Scientist: The target is a CheW-like domain-containing protein from the Solemya velum gill symbiont: MQLAAQENPLFQVEVESRREAFVGFSLCGTDYLAPLASVPEIIRIPENFVPVPGVKKWMAGLANVRGALLPLVDFQQFLCQQSVHLSSAARVLVIDHADLRTGLIVPMAHGLIYLDSMEQLTGEGESIRAEERDWKLLDMEWLVTNQDFRQAAT

The starting design is a minibinder of 68 residues: MSEEEEKEMKEFLLRFFKLIEEAPSEEAGLRLLEEYKEEIRKFFSDEEDFESVIRIIRRIIRRYFRSQ

Here is the predicted structure of the unmutated complex.
């Protein structure tokens, strides 16, 4: 029993509406989603990160991730000026988007959340309801072009 | 990288950034980076990783002094 589109354009649309994966995480009292393609890796907080000199509070430091030093950003401090508490639940979202590679420290990550095309459309500026939670889709283009963020992330 | 090597790199970078904060100018900070380049290289087996970290550190130094 195959649902493959057999030369019917409507079945091609149905196949192309397959669910996409997003990374779920929480900070600032809000649950967020980022496209999986922009977050190739989620790791525990590295014990060896090094603070860097600077005036921005969200510049957490440099950490060794698989032999490369990456900037780490306290993402909660960046978005809502509340430092992340580094509990066992805290994670680093390794971001790789538009030639920017950095780590976002978040207080909690929820793993993969799958959305179909309709769910994504209703979330452009509104909350998305999935897995019994309300999510806000993180605007990756806004993030990587934000000047304050780039000063920490690059 | 072993756990011991990571600790050594962390301790080195902490000392290095303290020297940067005490340097009298951006130019002096960039000269310090050049002076310590070979020491930094010892922590990286991949030339691309080494070049990437030098770019990052240079940017950190420039931002620090331009914000003073």

Where do the two meet?

Colleague: Mostly along a target loop carrying Val50, Val52 and Pro53, and on strands carrying Leu62, Asn64 and Leu69. The binder's first helix covers this largely nonpolar surface with Met9, Leu13, Leu14 and Phe17. Its third helix adds Val53, Ile56 and Ile60, while its Arg59 and Arg63 reach the end of the target chain. All structures and effects on binding here are computed by a model, not measured. Each candidate is compared with the parent sequence, meaning the best design so far.

Scientist: What happens with E21W, in the first helix?

Colleague: Predicted binding is greatly reduced. The binder's Glu21 rests against target Pro53. Tryptophan often stacks well on proline, but the model cannot place this candidate reliably, so there are no new contacts to interpret.

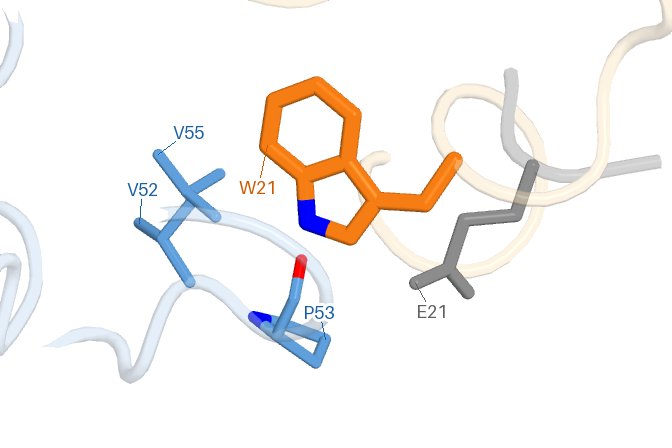
E21W is shown with target Val52, Pro53 and Val55, the old side chain in gray, the new one in orange and the target residues in blue. Dashes in these pictures mark polar contacts in a single prediction; the text counts only contacts that most of the models share.

Scientist: And R63L, in the third helix?

Colleague: It ranks far worse. The binder's Arg63 lies against target Gln151 and hydrogen-bonds to its backbone. A leucine side chain cannot donate that bond, which may be why no dependable binding arrangement emerges.

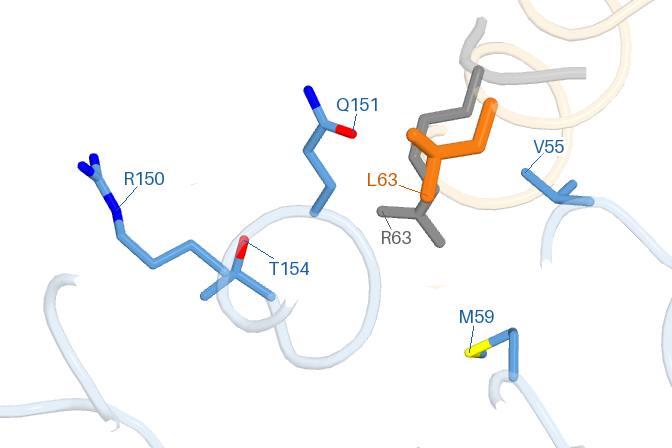
R63L is shown with target Val55, Met59, Arg150, Gln151 and Thr154.

Scientist: How does Y64W, one aromatic for another, fare?

Colleague: It comes out behind. The binder's Tyr64 touches target Pro53 from the third helix. The larger ring may fit less well there, though the candidate's placement is too uncertain to confirm that.

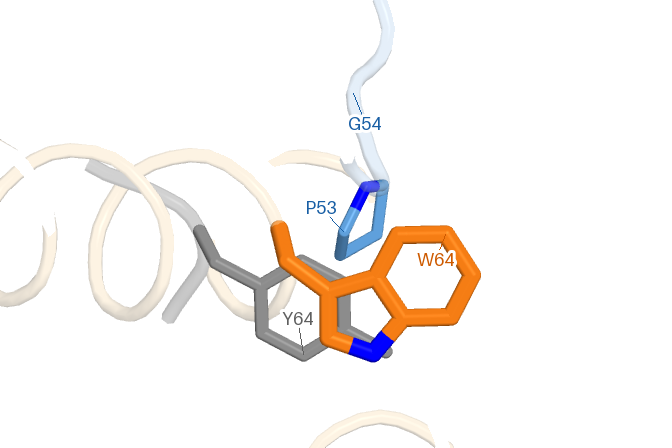
Y64W appears beside target Pro53 and Gly54.

Scientist: What does F17V do?

Colleague: The modelled interaction gets much weaker. The binder's Phe17 sits at the center of the nonpolar patch, touching target Val50, Val52, Pro53 and Leu62. Valine is also hydrophobic but probably too short to span that surface, and the complex is no longer well defined.

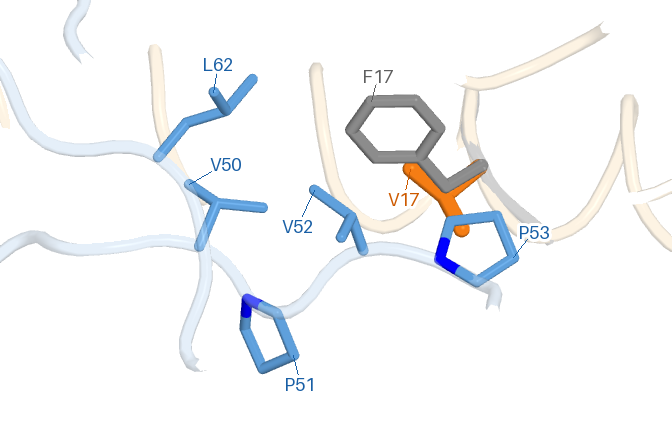
F17V is laid onto the parent's pose, with target Val50, Pro51, Val52, Pro53 and Leu62.

Scientist: What about R63Y?

Colleague: That candidate falls far behind, with no trustworthy position on the target. Tyrosine can donate a hydrogen bond, but its rigid ring may be unable to reach the backbone of target Gln151 as the flexible arginine does. It also lacks the positive charge.

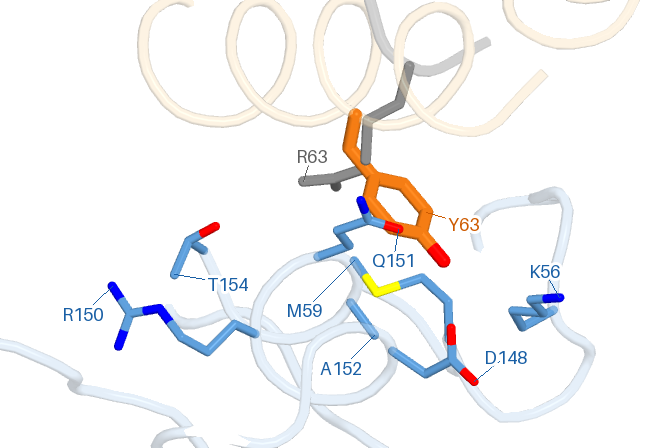
R63Y is drawn with target Lys56, Met59, Asp148, Arg150, Gln151, Ala152 and Thr154.

Scientist: R59G removes a side chain altogether. What follows?

Colleague: Predicted binding is essentially unchanged, and the parent sequence stays. The binder's Arg59 lies against target Thr154 and bonds to its backbone, whereas glycine makes no lasting contact. This suggests that a hydrogen bond visible in a model can be dispensable.

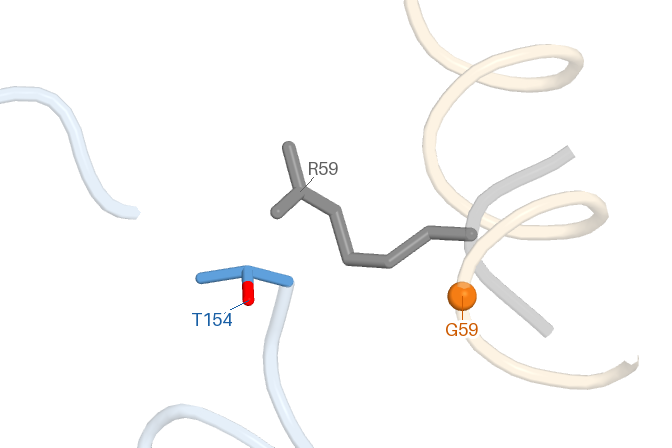
R59G is shown with target Thr154.

Scientist: Back in the first helix, how does K10V rank?

Colleague: Worse than the parent sequence. The binder's Lys10 leans on target Asn48 and Val50. Valine has less reach and is less suited to a helix. Either could matter, but its own contacts cannot be assigned with confidence.

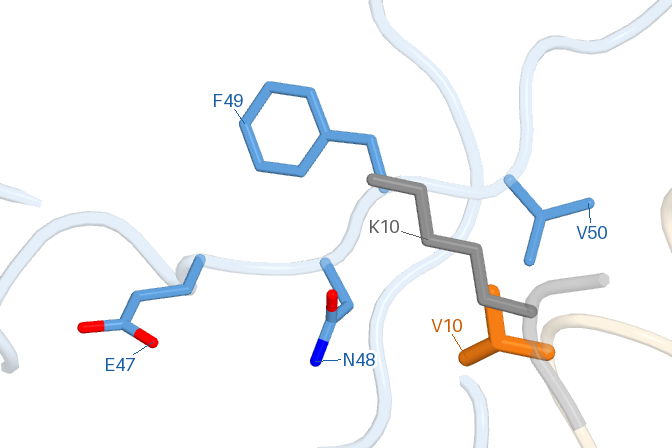
K10V appears with target Glu47, Asn48, Phe49 and Val50.

Scientist: What is the result of E21L?

Colleague: The modelled interaction is far weaker. Leucine might seem a natural replacement for glutamate beside the nonpolar ring of target Pro53, yet the binder no longer settles into a clear position.

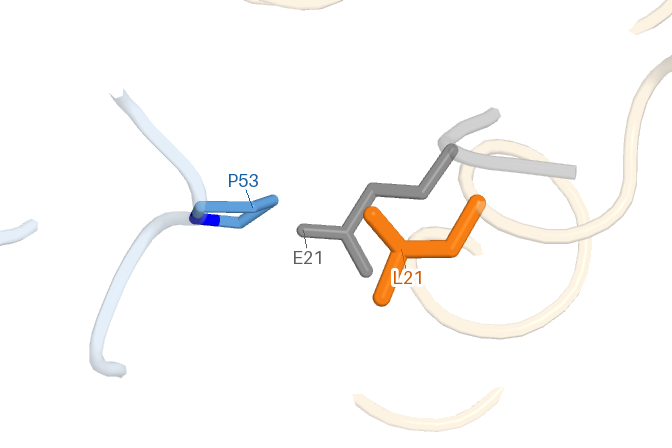
E21L is drawn beside target Pro53.

Scientist: And K10L?

Colleague: Predicted binding is reduced, and the docking is uncertain. Leucine suits helices, so helix preference alone would not explain both this and the valine result. Lysine's length or charged tip may be what serves it near target Asn48 and Val50.

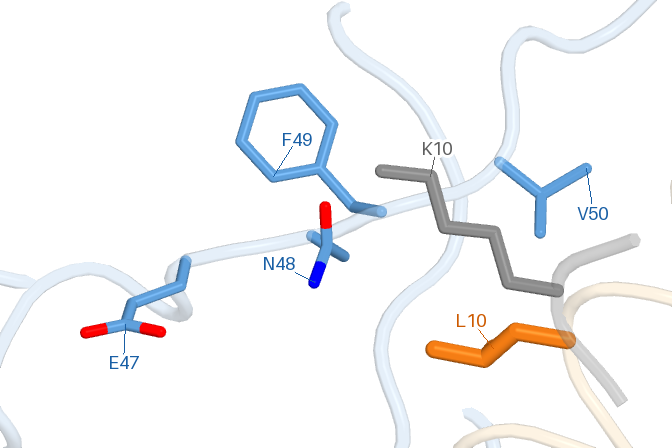
K10L is shown with target Glu47, Asn48, Phe49 and Val50.

Scientist: How does L13E compare with the parent sequence?

Colleague: It ranks much worse. The binder's Leu13 makes a hydrophobic contact with target Val50. Glutamate would bring a charge to that surface, where shedding water is costly. That is a plausible cause, though there is no reliable complex to check it against.

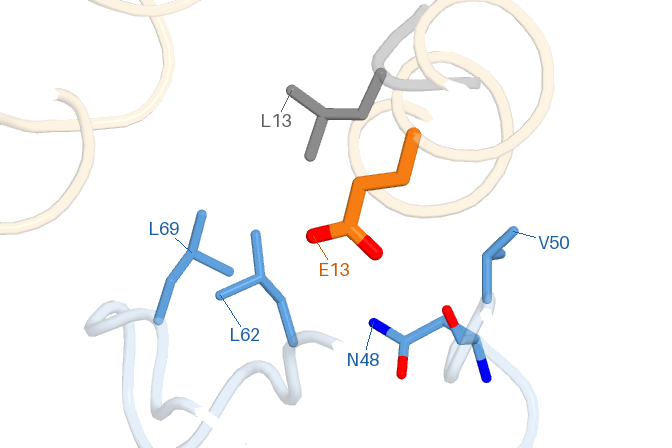
L13E appears with target Asn48, Val50, Leu62 and Leu69.

Scientist: R63E reverses a charge. What does the prediction say?

Colleague: Predicted binding is sharply reduced, and the binder's placement is unresolved. Glutamate cannot replace arginine as a donor to the backbone of target Gln151. Together with leucine and tyrosine, it suggests that this position depends on arginine's combination of reach, charge and hydrogen bonding.

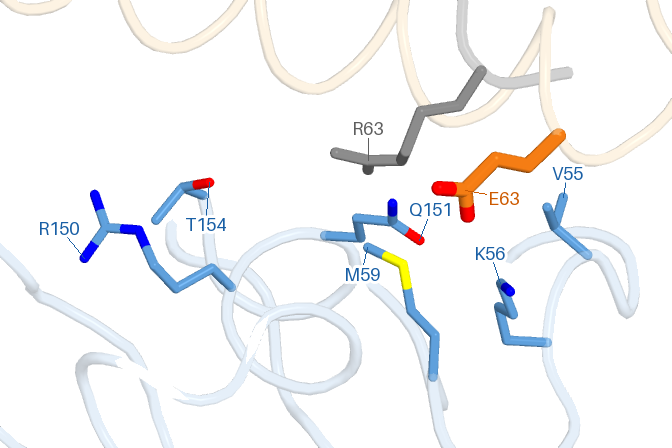
R63E is drawn with target Val55, Lys56, Met59, Arg150, Gln151 and Thr154.

Scientist: Where does E21F come out?

Colleague: Far behind, without a convincing fit. Tryptophan, leucine and phenylalanine all trade a charged side chain for a hydrophobic one, so the charge or polarity of the binder's Glu21 may matter. Its contact with target Pro53 does not by itself explain such large losses.

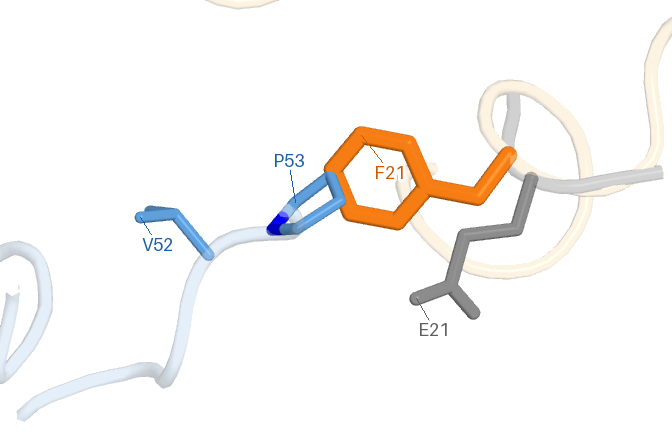
E21F is laid onto the parent's pose, with target Val52 and Pro53.

Scientist: What happens with R59D?

Colleague: The modelled interaction gets much weaker, leaving no clear binding geometry. Since glycine is tolerated here, losing arginine's contact with target Thr154 is unlikely to be the cause. Aspartate probably brings its own penalty, perhaps a negative charge near the carboxyl end of the target chain.

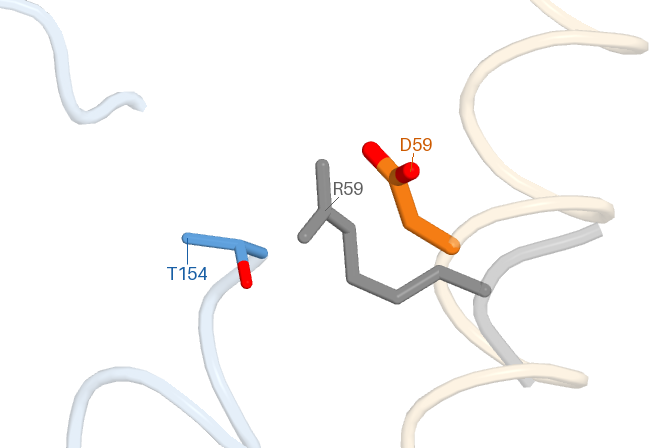
R59D appears beside target Thr154.

Scientist: And the paired change F17H/R63I?

Colleague: It ranks far worse and cannot be placed with any certainty. Histidine is smaller and more polar than the phenylalanine covering the patch around target Val52, and isoleucine cannot make arginine's bond to target Gln151. Both positions are sensitive to other changes, but this candidate cannot apportion the loss.

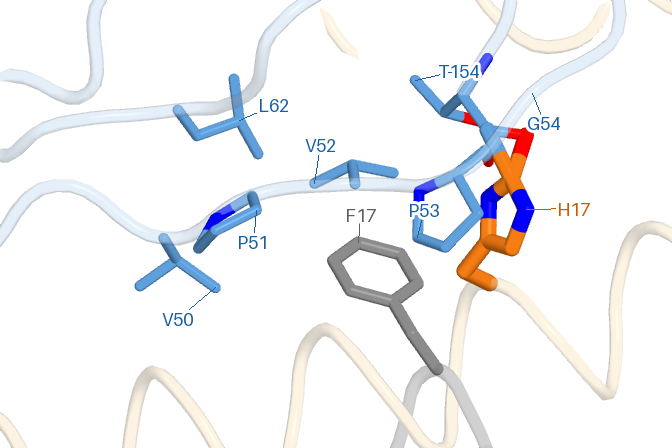
F17H is shown with target Val50, Pro51, Val52, Pro53, Gly54, Leu62 and Thr154.

Scientist: What does M9Q do in the first helix?

Colleague: Predicted binding is improved, and this becomes the parent sequence. The binder's Met9 touches target Asn64 and Leu69, whereas Gln9 hydrogen-bonds to that asparagine. Pairing amide with amide plausibly suits this polar edge of the site. The gain comes even though binder Glu6 loses its bond to target Asn64 and binder Asp49 loses contact with target Ala68.

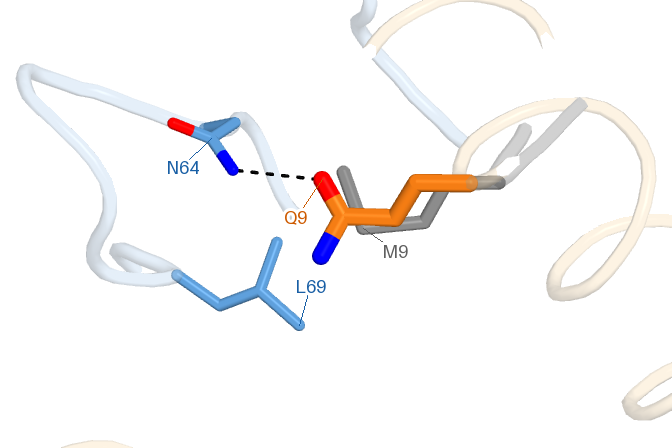
M9Q is drawn with target Asn64 and Leu69.

Scientist: With Gln9 in the binder, how does L14R fare?

Colleague: It comes out behind, so leucine stays. The binder's Leu14 sits against target Val50, which arginine only grazes. The likely cost is poorer hydrophobic cover of that valine.

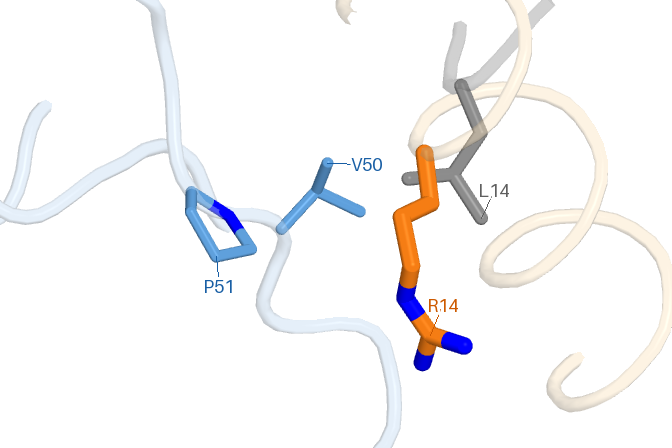
L14R appears with target Val50 and Pro51.

Scientist: What about E6Q?

Colleague: It ranks about the same and is not kept. In the current parent sequence, binder Glu6 hydrogen-bonds to target Asn48, and glutamine does likewise, so the charge seems unnecessary for that bond. Binder Gln9 also settles against target Asn64, with no evident benefit.

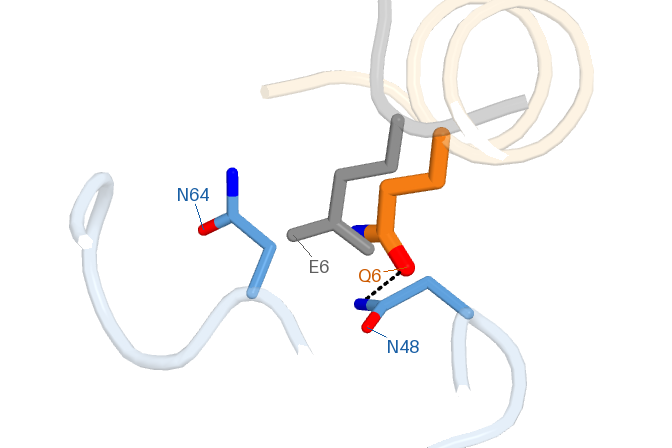
E6Q is shown with target Asn48 and Asn64.

Scientist: And E5K/K7R, near the start of the first helix?

Colleague: The modelled interaction gets stronger, and both changes join M9Q in the parent sequence. Neither position touches the target consistently, before or after, and binder Ile56 loses its contact with target Leu62, so the contacts do not explain the gain. A shift in charge or helix behavior is possible, but neither change can be credited separately.

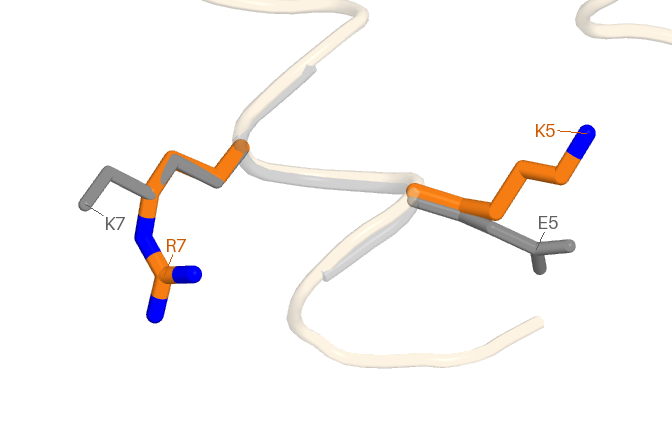
E5K/K7R is shown with no target residue close enough to be drawn.

Scientist: How does V53A, in the third helix, compare?

Colleague: It comes out far ahead and is kept. Like the valine before it, binder Ala53 touches target Leu69. Elsewhere, binder Gln9 now rests against target Asn64, and binder Asp49 regains target Ala68. Meanwhile, binder Leu13 loses a contact it has with target Leu69 in the parent sequence, and binder Phe17 leaves target Val50. Alanine is smaller and favors helices more than valine, so it may let the binder seat itself a little differently.

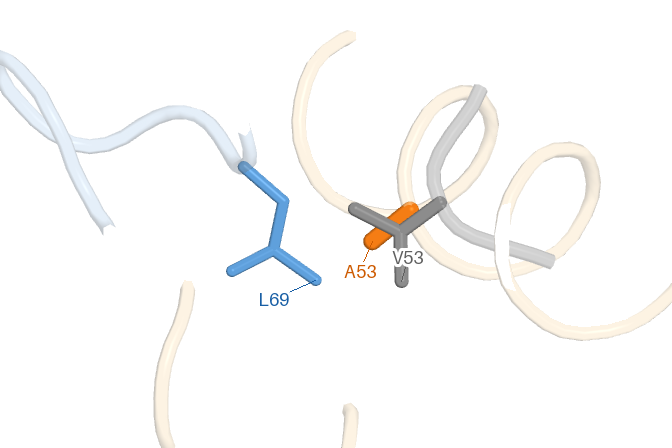
V53A is drawn beside target Leu69.

Scientist: Which design is best overall?

Colleague: The one carrying E5K/K7R/M9Q/V53A. It ranks far better than the start, and its interface is predicted with confidence. Its sequence is: MSEEKEREQKEFLLRFFKLIEEAPSEEAGLRLLEEYKEEIRKFFSDEEDFESAIRIIRRIIRRYFRSQ

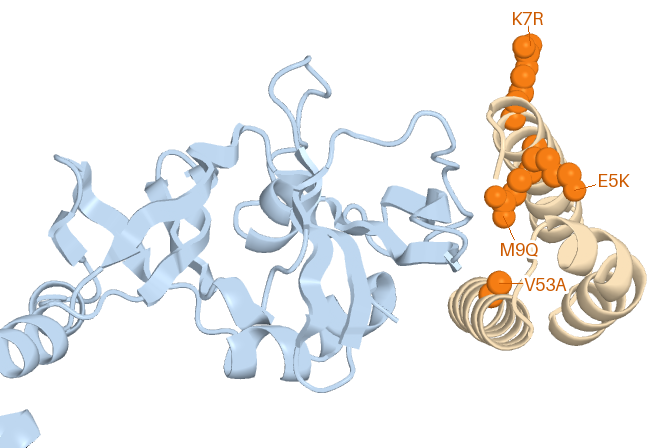
The whole final complex is shown with the target in pale blue, the binder in pale orange and the side chains that differ from the start as orange spheres.

Scientist: So what does this target want from a binder?

Colleague: The predictions favor a hydrophobic center over target Val50, Val52, Pro53 and Leu62. On the binder, that means a broad nonpolar ring at Phe17, aliphatic side chains at Leu13 and Leu14, and tyrosine over tryptophan at position 64. Against target Leu69, they favor a small alanine at binder position 53. The binder's Phe44, Ile56, Ile57 and Ile60 add nonpolar contacts, though no candidate tests them.

Around that center, they favor polar side chains: binder Gln9 for target Asn64, binder Lys10 for the backbone of target Glu47, and binder Arg63 for target Gln151 and Thr154. They also favor keeping binder Glu21, and the pair Lys5 and Arg7, for reasons the contacts leave open. There is some freedom at binder position 6, which accepts glutamine, and at 59, which accepts glycine.

In the binder, the predictions argue against charged residues at 13 or 14, a small side chain at 17, hydrophobic replacements at 10 or 21, aspartate at 59, and giving up the arginine at 63.